The target is an HPt (histidine phosphotransfer) domain-containing protein from Leeuwenhoekiella, and the sequence here may be just one domain of it. The site is a mostly helical surface where aromatic and aliphatic side chains lie among charged ones.

Target sequence: MNSPNLNYVDDLAGDDEKFRSQFIAILKKELPLEIELYRRYMEQEHWKSAAESVHKMKHKLGIAGMDEAYEIAILYEEELKTGAKTSQIAFERELNRLSDFVNDL

Starting minibinder, 82 residues: DEEEEEEYDEAVKSYKKGLKKIKNPDVYKRKLEFAERYVEDYEEEEEEAEEEGEASVPPDFLLHILKNLVKILEELIAELEQ

All structures and binding outcomes below are computed rather than measured.

I mark target residues as such, so unmarked ones belong to the binder. At the start, helix 1 lies against target Leu12, Phe19 and Gln22. Helix 2 sets Tyr38 among target Tyr8, His59, Gly62, Ile63 and Tyr70, and the following loop passes target Lys56. Helix 3 places Leu62 against target Phe23, Ile26, Leu27 and Lys60. Each variant is built on the running best and compared with it.

p.Tyr38Pro/p.Asp60Ser/p.Leu69Met is predicted to bind far worse than the starting design. No reliable pose emerges, so the new contacts are unknown. Tyr38 had provided broad packing and a hydrogen bond to the backbone of target Gly62. Proline cannot replace these and tends to disrupt helices, making it a likely culprit, though the loop and helix 3 edits could contribute.

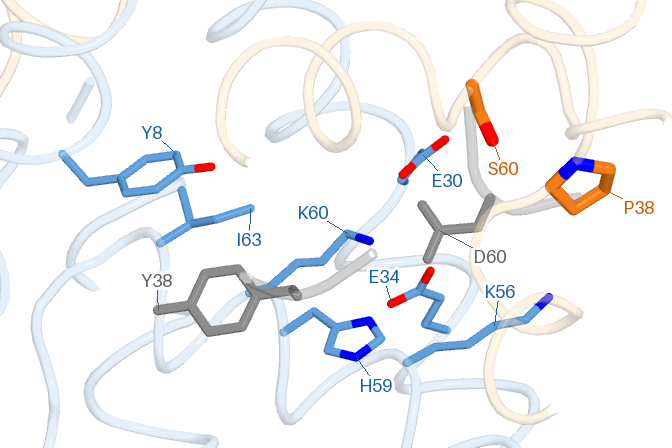
p.Tyr38Pro/p.Asp60Ser laid onto the earlier pose near target Tyr8, His59 and Lys60, with old side chains gray, new ones orange and target residues blue. These views use one predicted model apiece and draw its polar contacts as dashes; the discussion ignores those that don't recur across predictions.

p.Tyr38Gln/p.Val57Gln scores far below the starting design, again without a dependable pose. Glutamine suits helices, which suggests that losing the aromatic ring is costly even with a compatible backbone. However, the loop also gives up Val57, which rested against target Lys56.

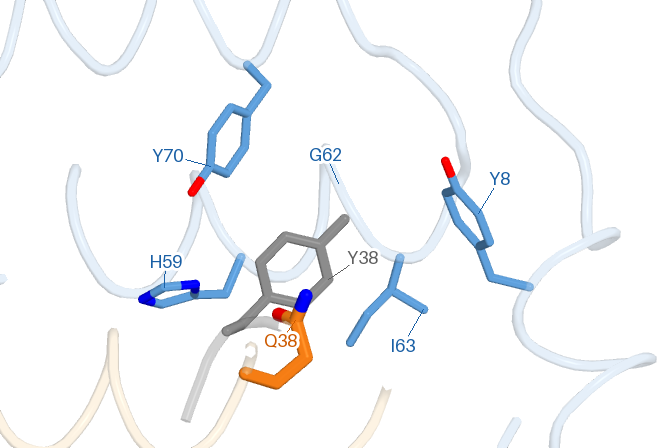
p.Tyr38Gln beside target Tyr8, His59, Gly62, Ile63 and Tyr70.

With p.Glu7Met/p.Phe34Ile, computed binding goes up. In helix 1, position 7 trades a salt bridge to target Lys29 for nonpolar contact with target Ala25 and Ile26, while Glu3 takes over the charge pairing. In helix 2, Ile34 keeps the contacts with target Tyr8 and Asp11 and adds target Leu12. Extra hydrophobic burial at either position could explain the gain. Both edits carry forward.

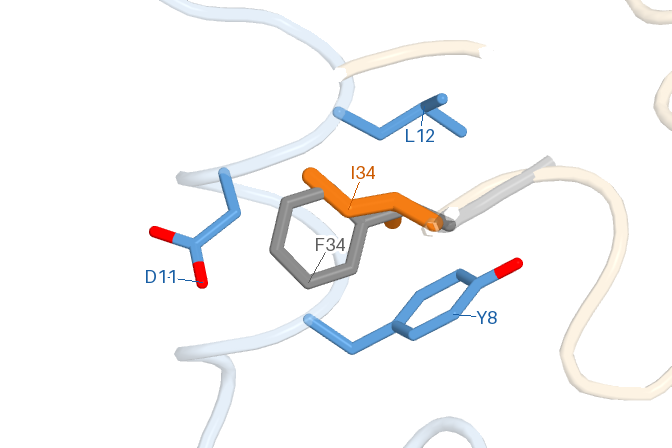
p.Phe34Ile with target Tyr8, Asp11 and Leu12.

The predicted effect of p.Glu3Gln/p.Tyr15Ile is strongly negative. The binder adopts a different pose in which neither new side chain holds a lasting contact. Neutral glutamine cannot keep the salt bridge to target Lys29, and isoleucine loses the tyrosine's packing on target Leu12 and Phe19 and its hydrogen bond. Helix 1 seems to have lost its grip at both places.

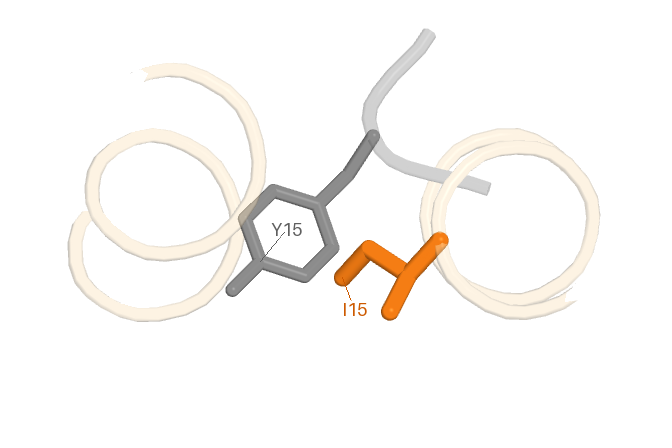
p.Tyr15Ile with the old binder laid onto the new pose, and no target residue near enough to draw.

p.Tyr15Ile/p.Asp60Asn/p.Phe61Asn is computed to be highly unfavorable. Ile15 reaches target Phe19 but no longer target Leu12. Asn60 swaps a salt bridge with target Lys60 for a hydrogen bond to target His59, and Asn61 bonds to target Glu30. The pose shifts, and helix 1 loses contacts with target Ala25 and Lys29, for which the new polar interactions apparently do not compensate.

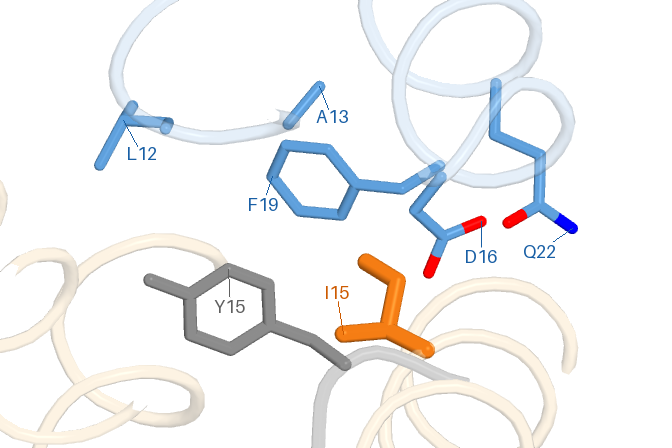
p.Tyr15Ile near target Leu12, Phe19 and Gln22.

p.Glu4Leu/p.Tyr15Phe scores above the running best and replaces it. Glu4 sat close to the like charge of target Glu30, whereas Leu4 lies against target Ile26, Lys29 and Glu30, plausibly turning repulsion into useful packing. Phe15 stays on target Phe19 but loses the packing and backbone hydrogen bond with target Leu12. The tyrosine hydroxyl therefore looks dispensable, at least alongside Leu4.

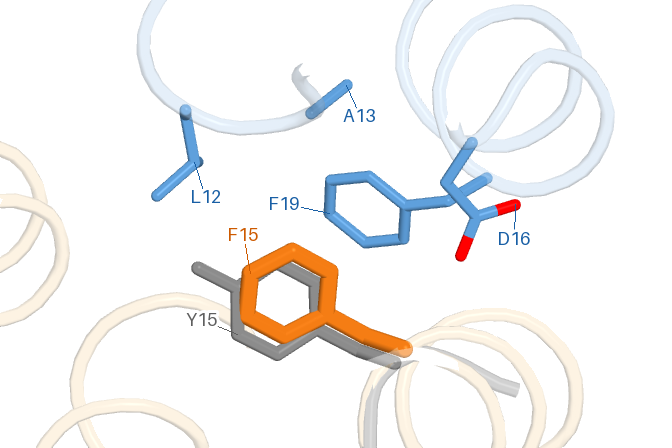
p.Tyr15Phe with target Leu12, Ala13, Asp16 and Phe19.

Computed binding goes down sharply with p.Asp41Thr/p.Leu66Ala. Position 41 in helix 2 only grazes the target before and after. In helix 3, Leu66 had been resting on target Tyr8, which alanine hardly reaches. Ile34 and Tyr38 also lose their hydrogen bonds to target Tyr8 and Gly62, respectively. My inference is that the leucine's bulk helps seat helix 2, though threonine's weak helix preference may matter too.

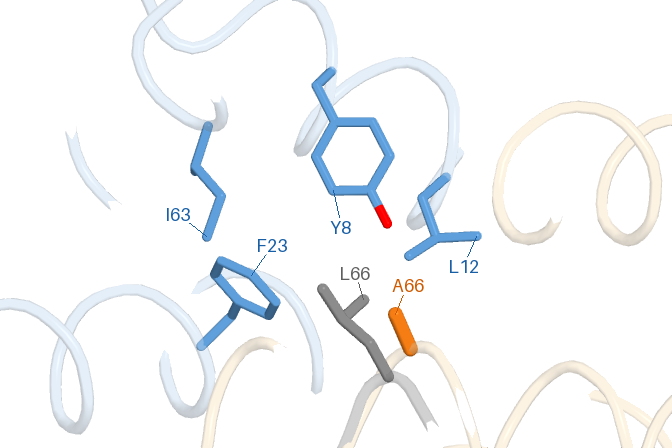
p.Leu66Ala among target Tyr8, Leu12, Phe23 and Ile63.

p.Tyr42Gln/p.Leu69Met is predicted to bind better, and both edits are kept. Gln42 in helix 2 gives up the tyrosine's contact with target His59. Met69 in helix 3 covers target Leu12 and Phe19 as leucine did, while Leu66 gains contact with target Leu12. Flexible methionine may let this hydrophobic cluster settle more closely, but the contacts do not clearly explain the gain.

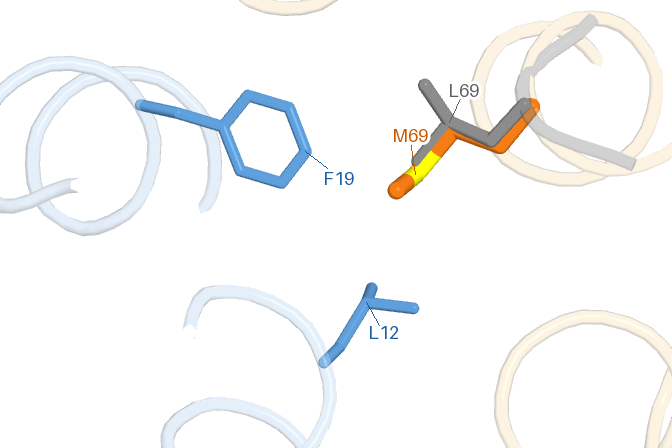
p.Leu69Met against target Leu12 and Phe19.

For p.Ala35Gln/p.Phe61Trp, the predicted effect is large and negative. Position 35 in helix 2 remains marginal to the interface. At the start of helix 3, Phe61 had used its backbone to bond with target Glu30, but Trp61 lies against target Phe19 in a different pose. One or both larger side chains may be hard to fit into the earlier arrangement.

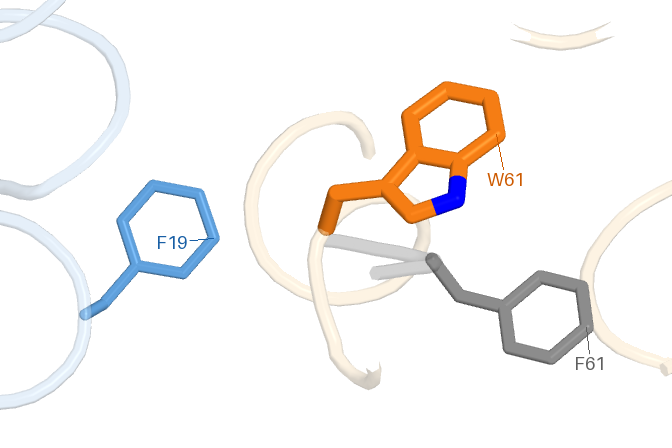
p.Phe61Trp beside target Phe19, with the old binder laid onto the new pose.

p.Lys31Arg/p.Tyr38Ile scores below the running best. Arg31 in helix 2 preserves the hydrogen bond to the backbone of target Leu12 and adds packing there. Ile38 retains only target Ile63 among the tyrosine's partners. Although Arg30 gains a salt bridge to target Asp11, the likelier influence is that a short aliphatic side chain cannot span the surface the ring covered.

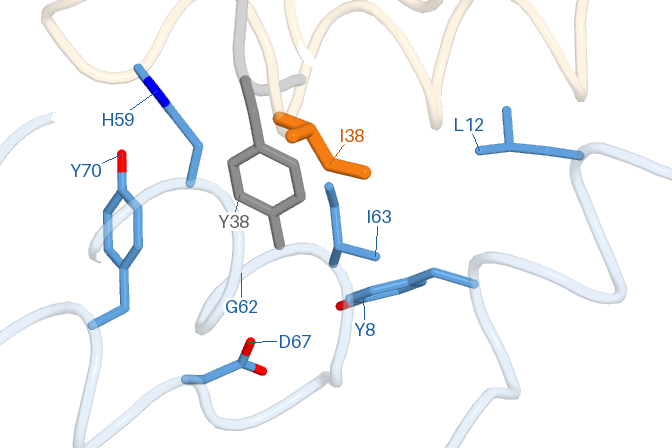
p.Tyr38Ile among target Tyr8, His59, Gly62, Ile63 and Tyr70.

p.Asp1Ser/p.Arg37Lys leaves computed binding essentially unchanged and is not adopted. Ser1 drops the N-terminal salt bridge to target Lys29, while Lys37 in helix 2 leans on target Tyr8 as arginine did. An exposed charge pair at a chain end may be worth little, particularly with Glu3 available to the same lysine.

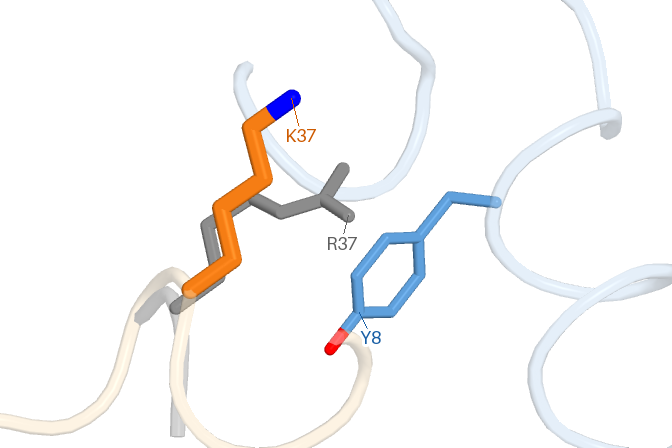
p.Arg37Lys next to target Tyr8.

p.Ile34Phe/p.Tyr38Leu is computed to be unfavorable. Restoring Phe34 keeps contact with target Asp11 but sacrifices target Tyr8 and Leu12. Leu38, like isoleucine before it, reaches only target Ile63 and has no hydroxyl to offer target Gly62. Either edit could be responsible, but hydrophobicity alone again appears insufficient at position 38.

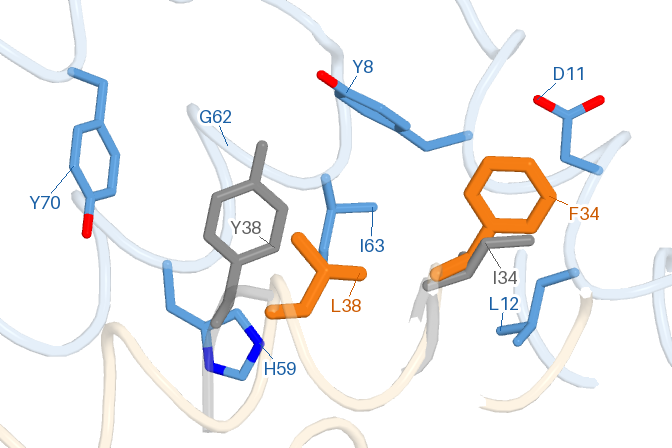
p.Ile34Phe/p.Tyr38Leu with target Tyr8, Asp11, Leu12 and Ile63.

The predicted effect of p.Val57Ile/p.Asp60Ser/p.Leu63Met is positive. In the running best, neither Val57 in the loop nor Leu63 in helix 3 engaged the target consistently. The larger Ile57 now meets target Glu52, His55 and Lys56, and the longer Met63 reaches target His59. Ser60 loses a backbone hydrogen bond to target Glu30 but also removes a negative charge beside it. Better reach and less repulsion may both help, and all three edits carry forward.

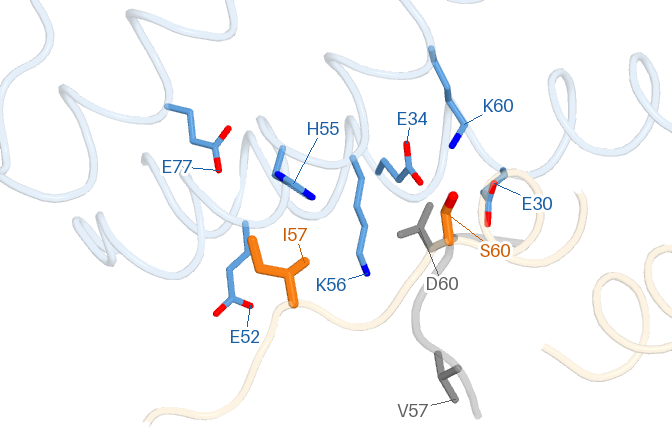
p.Val57Ile/p.Asp60Ser near target Glu30, Glu34, Glu52, His55 and Lys56.

p.Ala11Leu/p.Arg37Lys/p.Leu62Arg is predicted to bind much worse. Leu62 had occupied the hydrophobic patch at target Phe23, Ile26 and Leu27, whereas Arg62 moves to target Tyr8, Gly62 and Ile63 as the pose shifts. Leu11 in helix 1 spreads onto target Phe23 and Ile26, and Lys37 lacks the salt bridge that Arg37 had by now formed with target Asp67. I suspect the cost of burying a charge at position 62, although crowding by Leu11 is also possible.

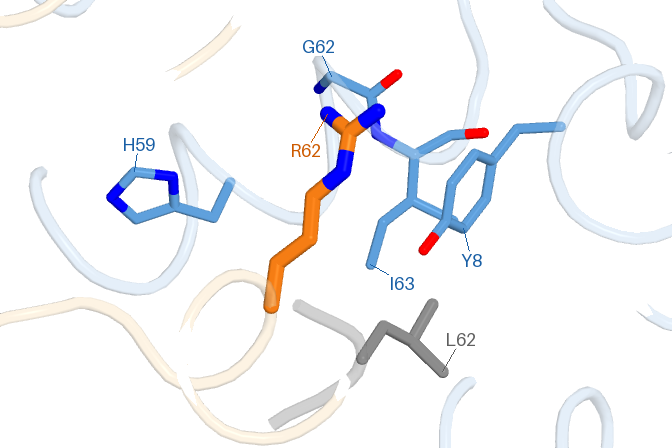
p.Leu62Arg near target Tyr8, His59, Gly62 and Ile63, with the old binder laid onto the new pose.

p.Ser14Thr/p.Gly18Asn scores about level with the running best, which stays. In helix 1, Thr14 keeps the hydrogen bond to target Gln22 and adds packing there and on target Lys18 and Phe19. Asn18 bonds to target Asp16, which glycine scarcely approached. These additions bring no clear predicted benefit, perhaps because polar groups at the rim are already well satisfied by water.

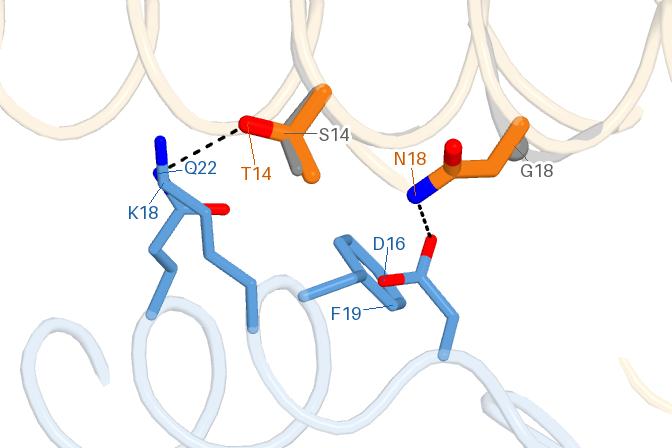
p.Ser14Thr/p.Gly18Asn with target Asp16, Lys18, Phe19 and Gln22.

With p.Leu4Val/p.Phe15Leu/p.Ala35Asn, computed binding goes down. The shorter Val4 only brushes target Ile26 and Lys29, where leucine had packed. Leu15 still meets target Phe19, but Met69 no longer does, and Asn35 brings a polar amide against target Leu12. Looser hydrophobic packing is a reasonable explanation, though it cannot be pinned on one edit.

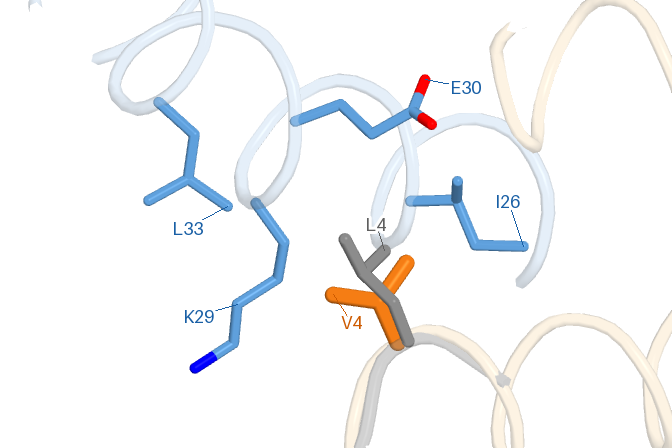
p.Leu4Val facing target Ile26, Lys29, Glu30 and Leu33.

p.Ile34Leu/p.Tyr38Pro/p.Phe61His is computed to be very unfavorable, and the binder cannot be placed with confidence. Ile34 and Tyr38 had both packed against target Tyr8, while the backbone of Phe61 bonded to target Glu30. Proline removes the amide hydrogen that normally bonds to the preceding helical turn, so it could disturb position 34 as well.

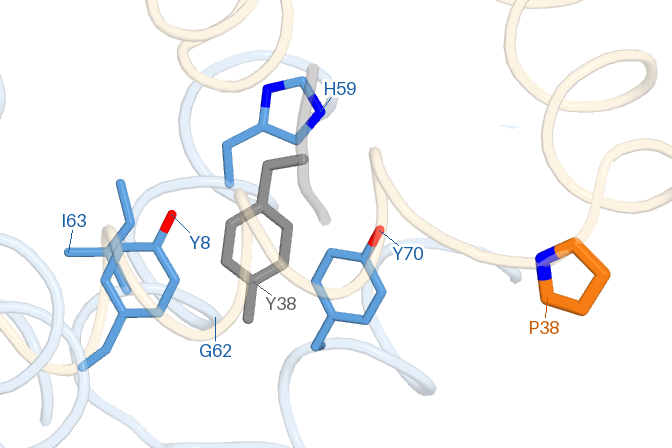
p.Tyr38Pro laid onto the earlier pose beside target Tyr8, His59 and Tyr70.

p.Tyr38Pro/p.Asn68Glu scores far below the running best and yields no trustworthy pose. Asn68 in helix 3 had no persistent target partner. That points toward the loss of Tyr38's packing and hydrogen bond, or a distorted helix 2, although the added charge is not tested separately.

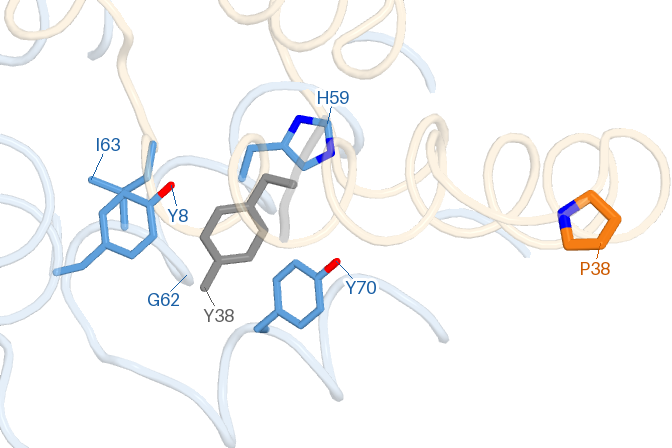
p.Tyr38Pro superimposed on the earlier pose near target Gly62, Ile63 and Tyr70.

For p.Gly18Asn/p.Tyr38Pro, computed binding goes down steeply, and the pose is again unresolved. Gly18 only skimmed target Asp16, and asparagine there was tolerated alongside Thr14. Replacing the well-packed tyrosine with proline is thus the most probable cause.

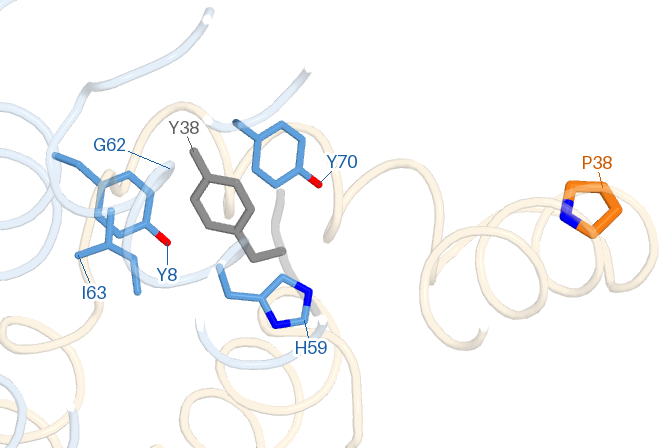
p.Tyr38Pro overlaid on the earlier pose among target Tyr8, His59 and Ile63.

The overall best is the design reached with p.Val57Ile/p.Asp60Ser/p.Leu63Met, which also inherits p.Glu7Met/p.Phe34Ile, p.Glu4Leu/p.Tyr15Phe and p.Tyr42Gln/p.Leu69Met. It is predicted to bind far better than the start, and its interface is modelled with confidence.

Final sequence: DEELEEMYDEAVKSFKKGLKKIKNPDVYKRKLEIAERYVEDQEEEEEEAEEEGEASIPPSFLMHILKNMVKILEELIAELEQ

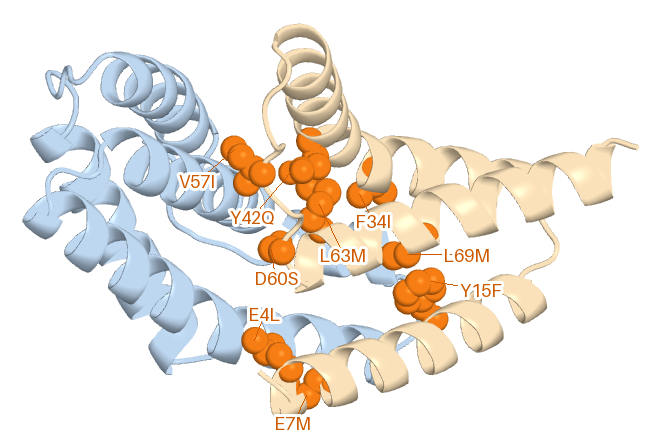
The whole final complex, with the target pale blue, the binder pale orange and side chains that differ from the start as orange spheres.

Against this target, the predictions favor keeping Tyr38, whose ring packs among target Tyr8, His59, Ile63 and Tyr70 while its hydroxyl bonds to the backbone of target Gly62. They also favor continuous nonpolar coverage of target Leu12, Phe19, Phe23 and Ile26. This comes from Leu4, Met7, a small Ala11 and an aromatic Phe15 in helix 1, Ile34 in helix 2, and Leu62, Ile65, Leu66 and Met69 in helix 3. Ile57 and Met63 extend the packing to target His55 and His59. Around that core, the favored design has neutral residues at positions 4 and 60 near target Glu30, and pairs Glu3, Arg37 and Asp41 with target Lys29, Asp67 and Lys58, respectively.

Because the edits came in groups, these individual preferences remain inferences. With that limit, the predictions argue against replacing Tyr38, especially with proline or glutamine, against a charge at position 62, and against shrinking the side chains at 4, 15 or 66. They also favor leaving Ala35 and Phe61 alone, and give little reward for extra polar contacts at the rim.